# Design review: a minibinder against Acinetobacter phosphoribosyl-dephospho-CoA transferase

This site on Acinetobacter phosphoribosyl-dephospho-CoA transferase poses a problem of mixed chemistry. Aspartates lie among arginines and lysines, beside strands that expose both nonpolar side chains and backbone. A binder has to meet charges of either sign and replace the water it strips from polar groups.

Target sequence: MTTFQPHDLLWGMTPELLPNNVSQWVVEAVSEQRPVVVRRAVTNPRNIAVGIRGKQRSHRLALEMPVNAITKCVKPESLIDTDLSQFPHLQGKLAAVNNLMQGFNLSWGYTGSVGFELATGLKTVNENSDIDLLIRAHEPVSKLDAQNILGLLDQLNLKLDVQLQTPQGGVALREWAGTTGNVLLKRNDKAVLVDNPWG

Starting binder: LEELLRNRAFRDRLLRTLERVLPEARGEDARDVRHMANLIRNMNHDQDKGGSDPGHYEETLELMVDAMRRVLRAVERNPRVRRAFFQ

Predicted starting complex, target first:
């Protein structure tokens, strides 16, 4: 059984699978064979919650797709091996991130517009875009380790946005590193405040 | 209050205010101010990155309304917090 996780990119959505009454930009995005992104939600086991983006920032829609419609999956962590020579406007920044992140013994990858562009080749990222990173934190990351990781990443002087994916859900690295009290944990079923994202 | 918190420009202004207030707050007041700031950052992050479940948005908004009421009580009770809040 293939496990799909939040932030994975999925192909296989078709116009026939869309709800009636969706905006035209949704139909266009699907017709162009663009992937969708796995979201945090509770769904029927036959479906998976996904998000679709259009060409404008306001073009965001939460959908579900049948699991049996999926034809391809690209995981954020597979994108770290991308040949950056094909992305000259990203090459310097991503090489710096790759070099630094390789020094941590963590599973990690690119998400957001950077992940989308690396996975599709479609120009999406501009000079003002954040570089979105995901860390698959199956084991606890201590606040001290989080502070060290964040401090080293901040030295790159890049607009980085880093999320920790725990077995319980997602939490922002900066929030975990910088907060002495509760932090927001984004579970599949709800967003909740917790002392410790790992339990 | 809820309708104001849905507005991105309002949230951005409030976040700047809360960042100004936080160094002047202590104890429970500091925790409440920091908590509200973190909720705004989470909401802005999800809005900017897309892909958030609509239910998570509404739940986070409810948390922000509750958190803001606690901040407003701190503003009422604490002259240092109040002064920084209205600078």
């Amino acid at each position: 059984m293939t496990t799909f996780q939040p932030h994975d990119l999925l192909w296989g959505m078709t116009p026939e699978l869309l709800p009636n009454n969706v905006s035209q930009w949704v139909v266009e995005a699907v017709s162009e064979q663009r992937p969708v992104v796995v979201r945090r939600a509770v769904t029927n086991p036959r479906n998976i919650a996904v998000g679709i983006r259009g060409k404008q920032r306001s073009h965001r829609l939460a959908l579900e797709m049948p699991v049996n419609a999926i034809t391809k999956c690209v995981k954020p962590e597979s994108l770290i091996d991308t040949d950056l020579s094909q992305f000259p406007h990203l090459q310097g920044k991503l090489a710096a991130v790759n070099n630094l992140m390789q020094g941590f013994n963590l599973s990690w990858g690119y998400t957001g517009s950077v992940g989308f562009e690396l996975a599709t080749g479609l120009k999406t990222v501009n000079e003002n875009s954040d570089i979105d990173l995901l860390i698959r934190a199956h084991e606890p990351v201590s606040k001290l380790d989080a502070q060290n990781i964040l401090g080293l990443l901040d030295q790159l002087n890049l607009k980085l946005d880093v999320q920790l994916q725990t077995p319980q859900g997602g939490v922002a690295l900066r929030e975990w590193a910088g907060t002495t009290g509760n932090v927001l944990l984004k579970r599949n079923d709800k967003a909740v405040l917790v002392d410790n994202p790992w339990g | 209050l809820e309708e104001l918190l849905r507005n991105r420009a309002f949230r951005d202004r409030l976040l700047r205010t809360l960042e100004r207030v936080l160094p002047e707050a202590r104890g429970e007041d500091a925790r409440d101010v920091r908590h509200m700031a973190n909720l705004i950052r989470n909401m802005n992050h999800d809005q900017d990155k897309g892909g958030s479940d609509p239910g998570h948005y509404e739940e986070t908004l409810e948390l922000m309304v509750d958190a803001m009421r606690r901040v407003l009580r701190a503003v009422e009770r604490n002259p240092r917090v109040r002064r920084a809040f209205f600078q």

The starting binder meets the site with its third helix (contact positions 35 to 49) and its fourth (56 to 63). All structures and binding outcomes here are computed, not measured. Each trial is built on the current lead and compared with it.

## The aspartate cluster and the loop beside helix 4

Trial 1 makes the swaps H45→Y and K49→R, and predicted binding is far weaker. In the starting binder, H45 hydrogen-bonds to target D161, while K49 forms salt bridges with target D130 and D132. The variant has no reliable pose, so its contacts are unknown. The bulkier side chains may fit this acidic cluster poorly, but neither can be blamed alone.

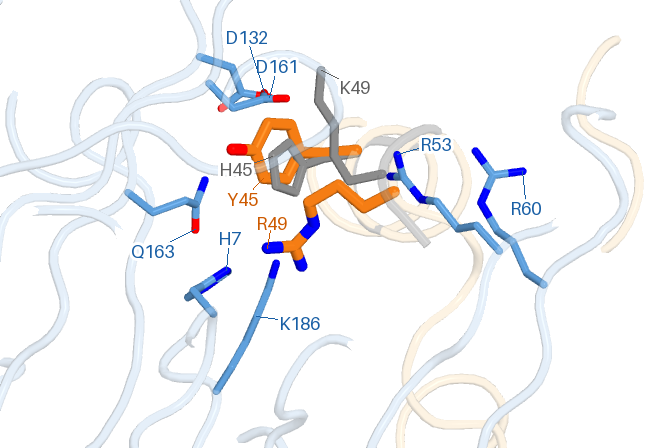
H45→Y and K49→R laid onto the earlier pose near target D132, D161 and Q163, with old side chains gray, new ones orange and target residues blue. Here and below, any dashes link polar atoms that lie close in one sampled model; the description keeps to bonds found in a majority of the models.

In trial 2, H56→Q sends computed binding sharply down. Binder H56 lies against target R40, K190 and A191 and hydrogen-bonds to the backbone of R187. With glutamine, the binder cannot be placed with confidence. A flexible amide can form hydrogen bonds too, but probably lacks the shape that the flat ring supplies.

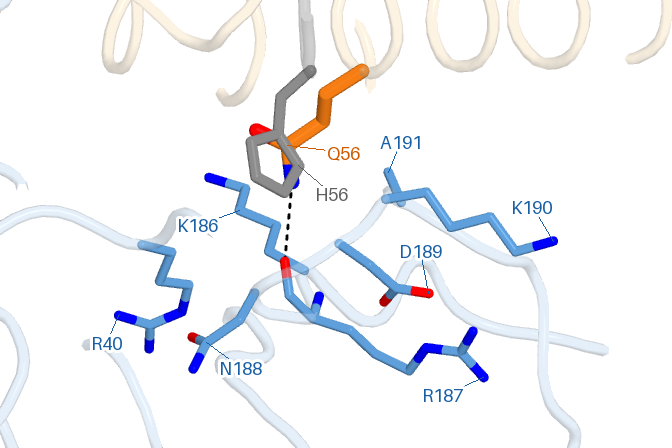
H56→Q among target R40, R187, K190 and A191.

## Along the target's strands

Trial 3, H35→Q, is predicted to bind far more tightly and becomes the current lead. Both side chains rest against target L193, so the contacts do not explain the gain. One possibility is that a rigid ring sits awkwardly here, whereas glutamine can adjust.

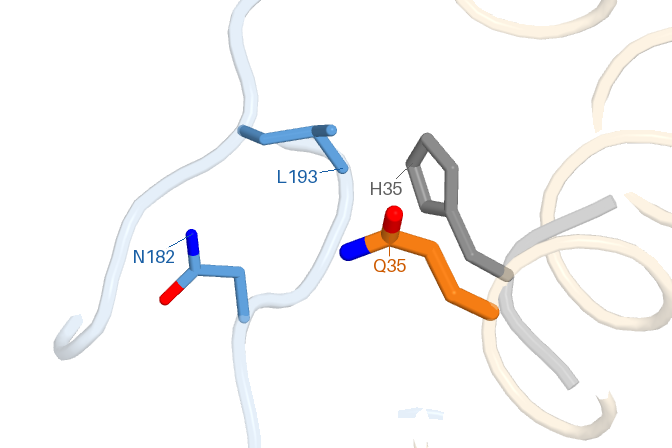
H35→Q beside target N182 and L193.

Trial 4 moves one turn along helix 3 with N38→I, which is computed to be strongly unfavorable. Isoleucine still touches target E175 but cannot make asparagine's hydrogen bond to target T179. Binder H56 also loses target A191, and binder L63 loses target L193. The branched, nonpolar side chain may therefore disturb the seating of helix 4 as well.

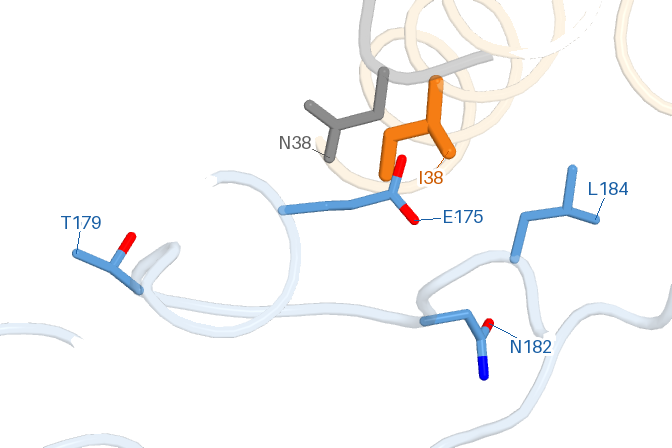
N38→I near target E175 and T179.

With E59→S in trial 5, predicted binding is stronger, and the swap is carried forward. In the current lead, glutamate only leans on target K190, although it bonds to the backbone of target A191 in the starting design. Serine touches both and makes that hydrogen bond, while binder L39 gains contact with target L193. A short, neutral side chain plausibly lets the helix settle against the strand.

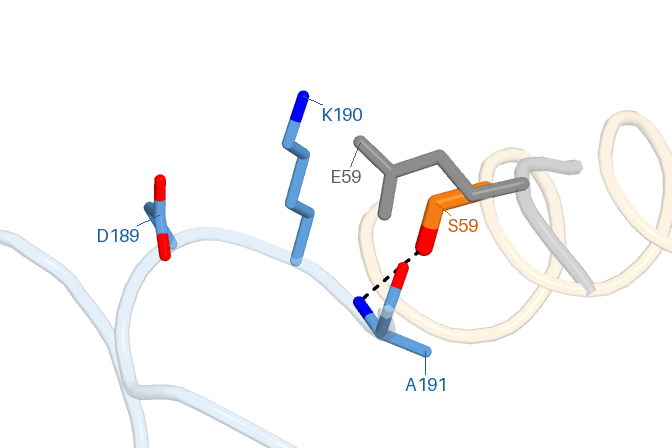
E59→S beside target K190 and A191.

Trial 6 tries Q35→W, and computed binding goes down. Tryptophan gives up glutamine's contact with target L193 and lies against target N182 instead. Together with the histidine result, this suggests that rings fit poorly here, even with a leucine nearby.

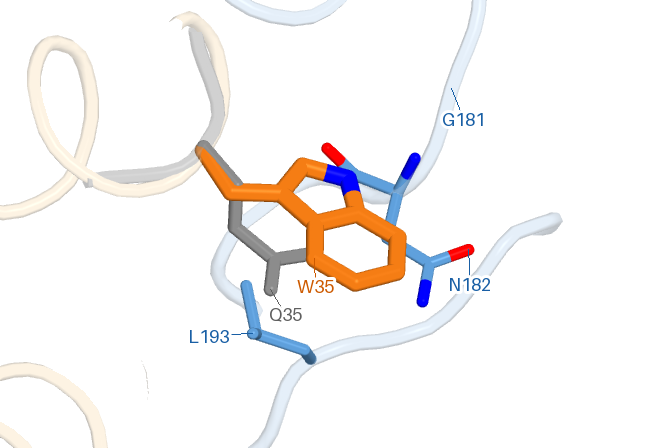
Q35→W with target G181, N182 and L193.

## The salt bridge and the rim

Trial 7, D46→N, is predicted to bind more weakly. The binder's salt bridge to target K186 becomes a hydrogen bond. Because aspartate and asparagine have nearly the same shape, the loss most likely reflects the missing negative charge opposite the lysine.

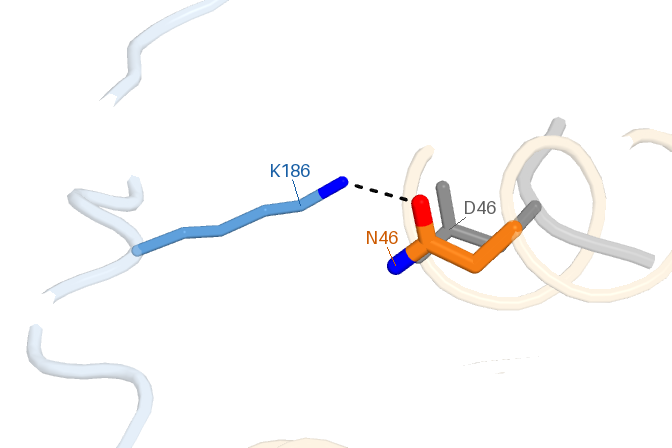
D46→N facing target K186.

Trial 8 pairs R34→D with G55→A. Computed binding goes up, and both swaps join the current lead. Binder R34 only grazes target T180, and D34 only grazes T179. Alanine brushes target D189 and K190, where glycine has no stable contact, and binder H56 loses its contact with target A191.

Such marginal contacts explain little. Alanine may steady helix 4, since it favors a helix more than glycine does, and aspartate may suit the site's many basic residues. The trial cannot separate the two.

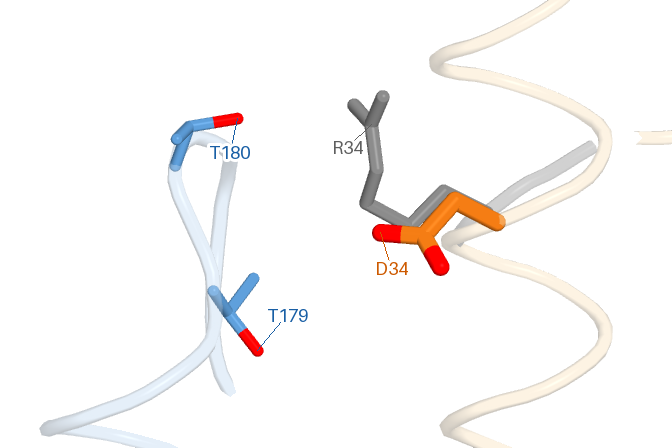
R34→D near target T179 and T180.

## Helix 4 and the target's backbone

For S59→D in trial 9, predicted binding is weaker. Aspartate keeps serine's contacts with target K190 and A191, including the backbone hydrogen bond. Elsewhere, binder H56 trades target K186 for A191, and binder N38 and K49 gain contacts, so the pattern offers no clear cause. A carboxylate may cost more to strip of water than a hydroxyl, or be repelled by target D189. Either would also fit the glutamate result.

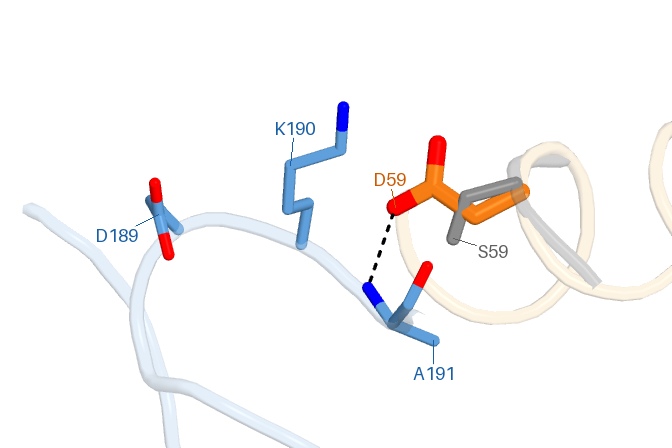
S59→D beside target D189, K190 and A191.

Trial 10 combines K49→E and H56→F, and the pair is computed to be unfavorable. Binder K49 bridges to target D130, D132 and D161, whereas glutamate puts a like charge next to D132. Phenylalanine touches more of the target than histidine does, but cannot hydrogen-bond to the backbone of target R187. Binder S59 also loses its packing. Either swap could be responsible, and the broader ring contact does not offset the losses.

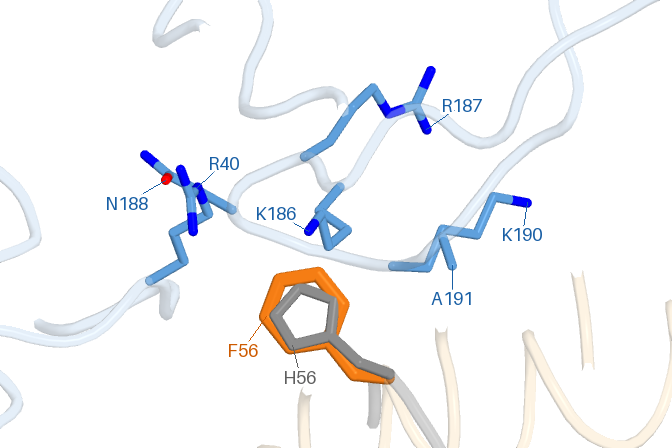
H56→F among target R40, K186, R187 and K190.

Trial 11 introduces S59→M and T60→M, and is predicted to bind far more weakly. Binder M60 settles against target L184 and A191, which threonine hardly reaches. However, M59 keeps only the contact with target K190 and loses the backbone bond to A191, while binder H56 parts from target R40 and K186. The two long side chains may crowd helix 4 out of position, though their shares are unknown.

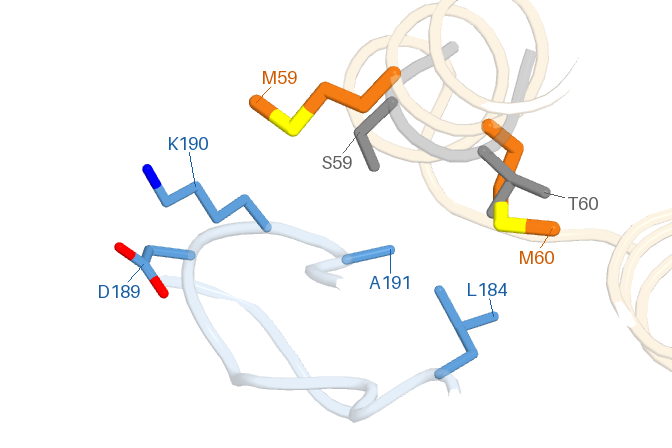
S59→M and T60→M near target L184, K190 and A191.

In trial 12, H56→W lowers computed binding. Tryptophan lies against target L184, K186 and A191, giving up histidine's contacts with target R40 and K190 and its bond to the R187 backbone. The salt bridge from binder D46 to target K186 also disappears. Of the residues tried here, histidine alone combines a compact ring with hydrogen bonding, which may be why it suits this loop.

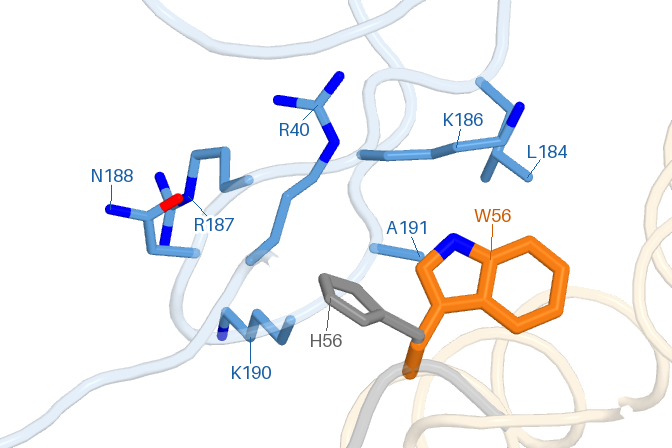
H56→W among target R40, L184, K186 and A191.

## The face of helix 3 and its helix 4 neighbors

Trial 13 removes a side chain with Q35→G, and predicted binding is about the same. Glutamine's contact with target L193 vanishes, and glycine makes no lasting replacement. That contact evidently contributes little, so the gain in trial 3 probably owes more to removing histidine than to adding glutamine. The current lead keeps Q35.

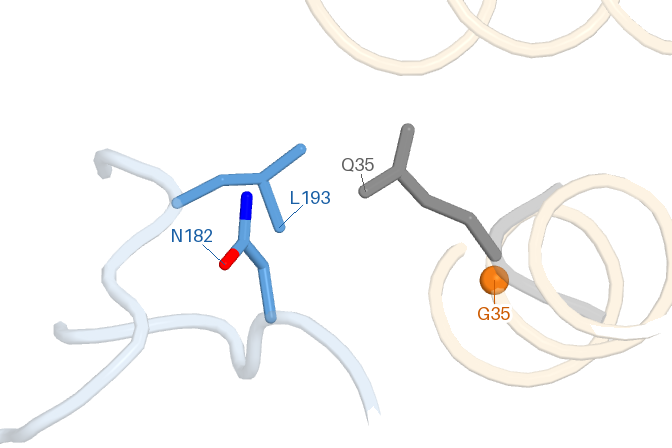
Q35→G near target N182 and L193.

Trial 14 joins D46→Y to S59→D, and computed binding falls steeply. Tyrosine rests against target K186 without a salt bridge, while D59 retains serine's contacts. Binder D53 also loses its salt bridge to target R39, and binder H45 its packing against target D161. S59→D alone costs less in trial 9, which suggests that tyrosine adds a penalty.

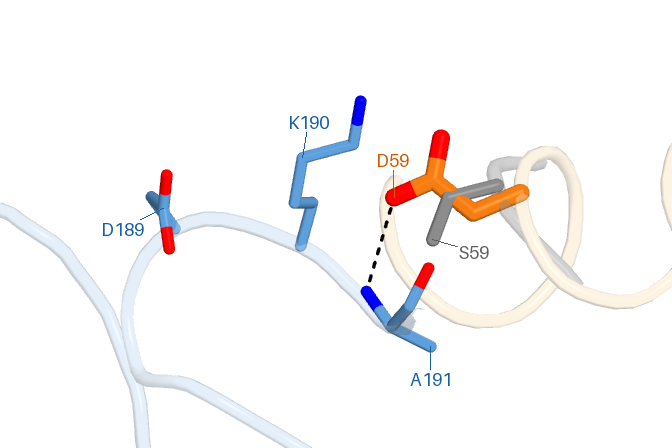
S59→D with target D189, K190 and A191.

Trial 15, N38→R with D46→Y, is predicted to bind more weakly. Arginine replaces the hydrogen bond to target T179 with packing there, a salt bridge to target E175 and a bond to the backbone of target N182. Binder Q35 bonds to N182 as well. Tyrosine, however, holds no consistent contact. Losing the bridge to target K186 may outweigh the additions, but arginine is not tested alone.

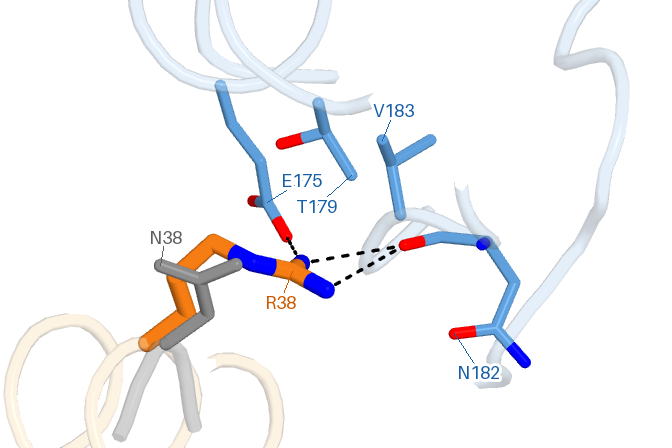
N38→R near target E175, T179 and N182.

Trial 16 makes N38→V and A55→S, leaving computed binding essentially unchanged, and neither swap is kept. Valine touches target E175 and forfeits the hydrogen bond to T179. Serine turns alanine's glancing contact into a hydrogen bond with the backbone of target D189. The effects may cancel, or the smaller valine may simply be better tolerated than isoleucine.

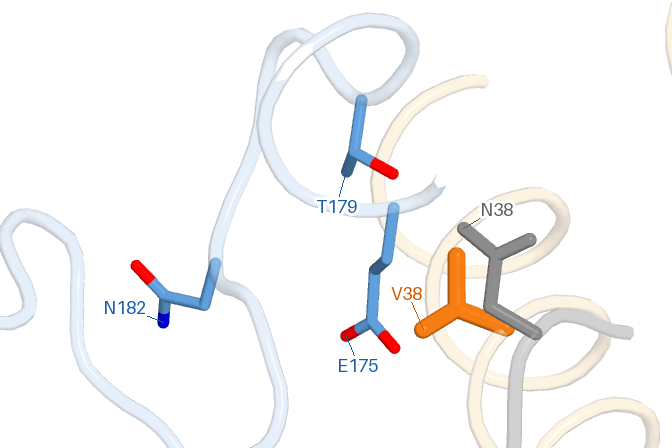
N38→V beside target E175, T179 and N182.

## The whole interface

The best design overall is the lead from trial 8, carrying R34→D, H35→Q, G55→A and E59→S. It is predicted to bind far more tightly than the start, and its interface is modelled with confidence.

Final binder: LEELLRNRAFRDRLLRTLERVLPEARGEDARDVDQMANLIRNMNHDQDKGGSDPAHYESTLELMVDAMRRVLRAVERNPRVRRAFFQ

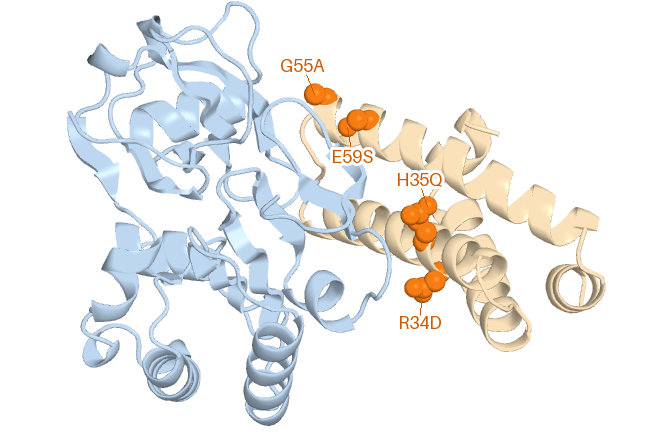
The final complex, with the target pale blue, the binder pale orange and the side chains that differ from the start as orange spheres.

The predictions favor matched polar groups along helix 3: lysine at binder position 49 for the target's aspartate cluster, histidine at 45 for target D161, and aspartate at 46 for target K186. The evidence is cleanest at 46, since 45 and 49 change only in paired swaps. Asparagine at 38 is a sound default opposite target T179, though its bond may be replaceable. Binder N42, D53 and L63 engage target E175, R39 and L193 respectively, but remain untested.

On helix 4, the predictions favor histidine at 56 and a small, neutral serine at 59, each bonded to the target's backbone. At the rim, they favor binder D34 and A55 as a pair, and glutamine or glycine at 35. They argue against rings at 35, isoleucine at 38, loss of the charge at 46, and acidic or long side chains at 59. Bulk that adds contact at the expense of an existing salt bridge or backbone hydrogen bond is best avoided.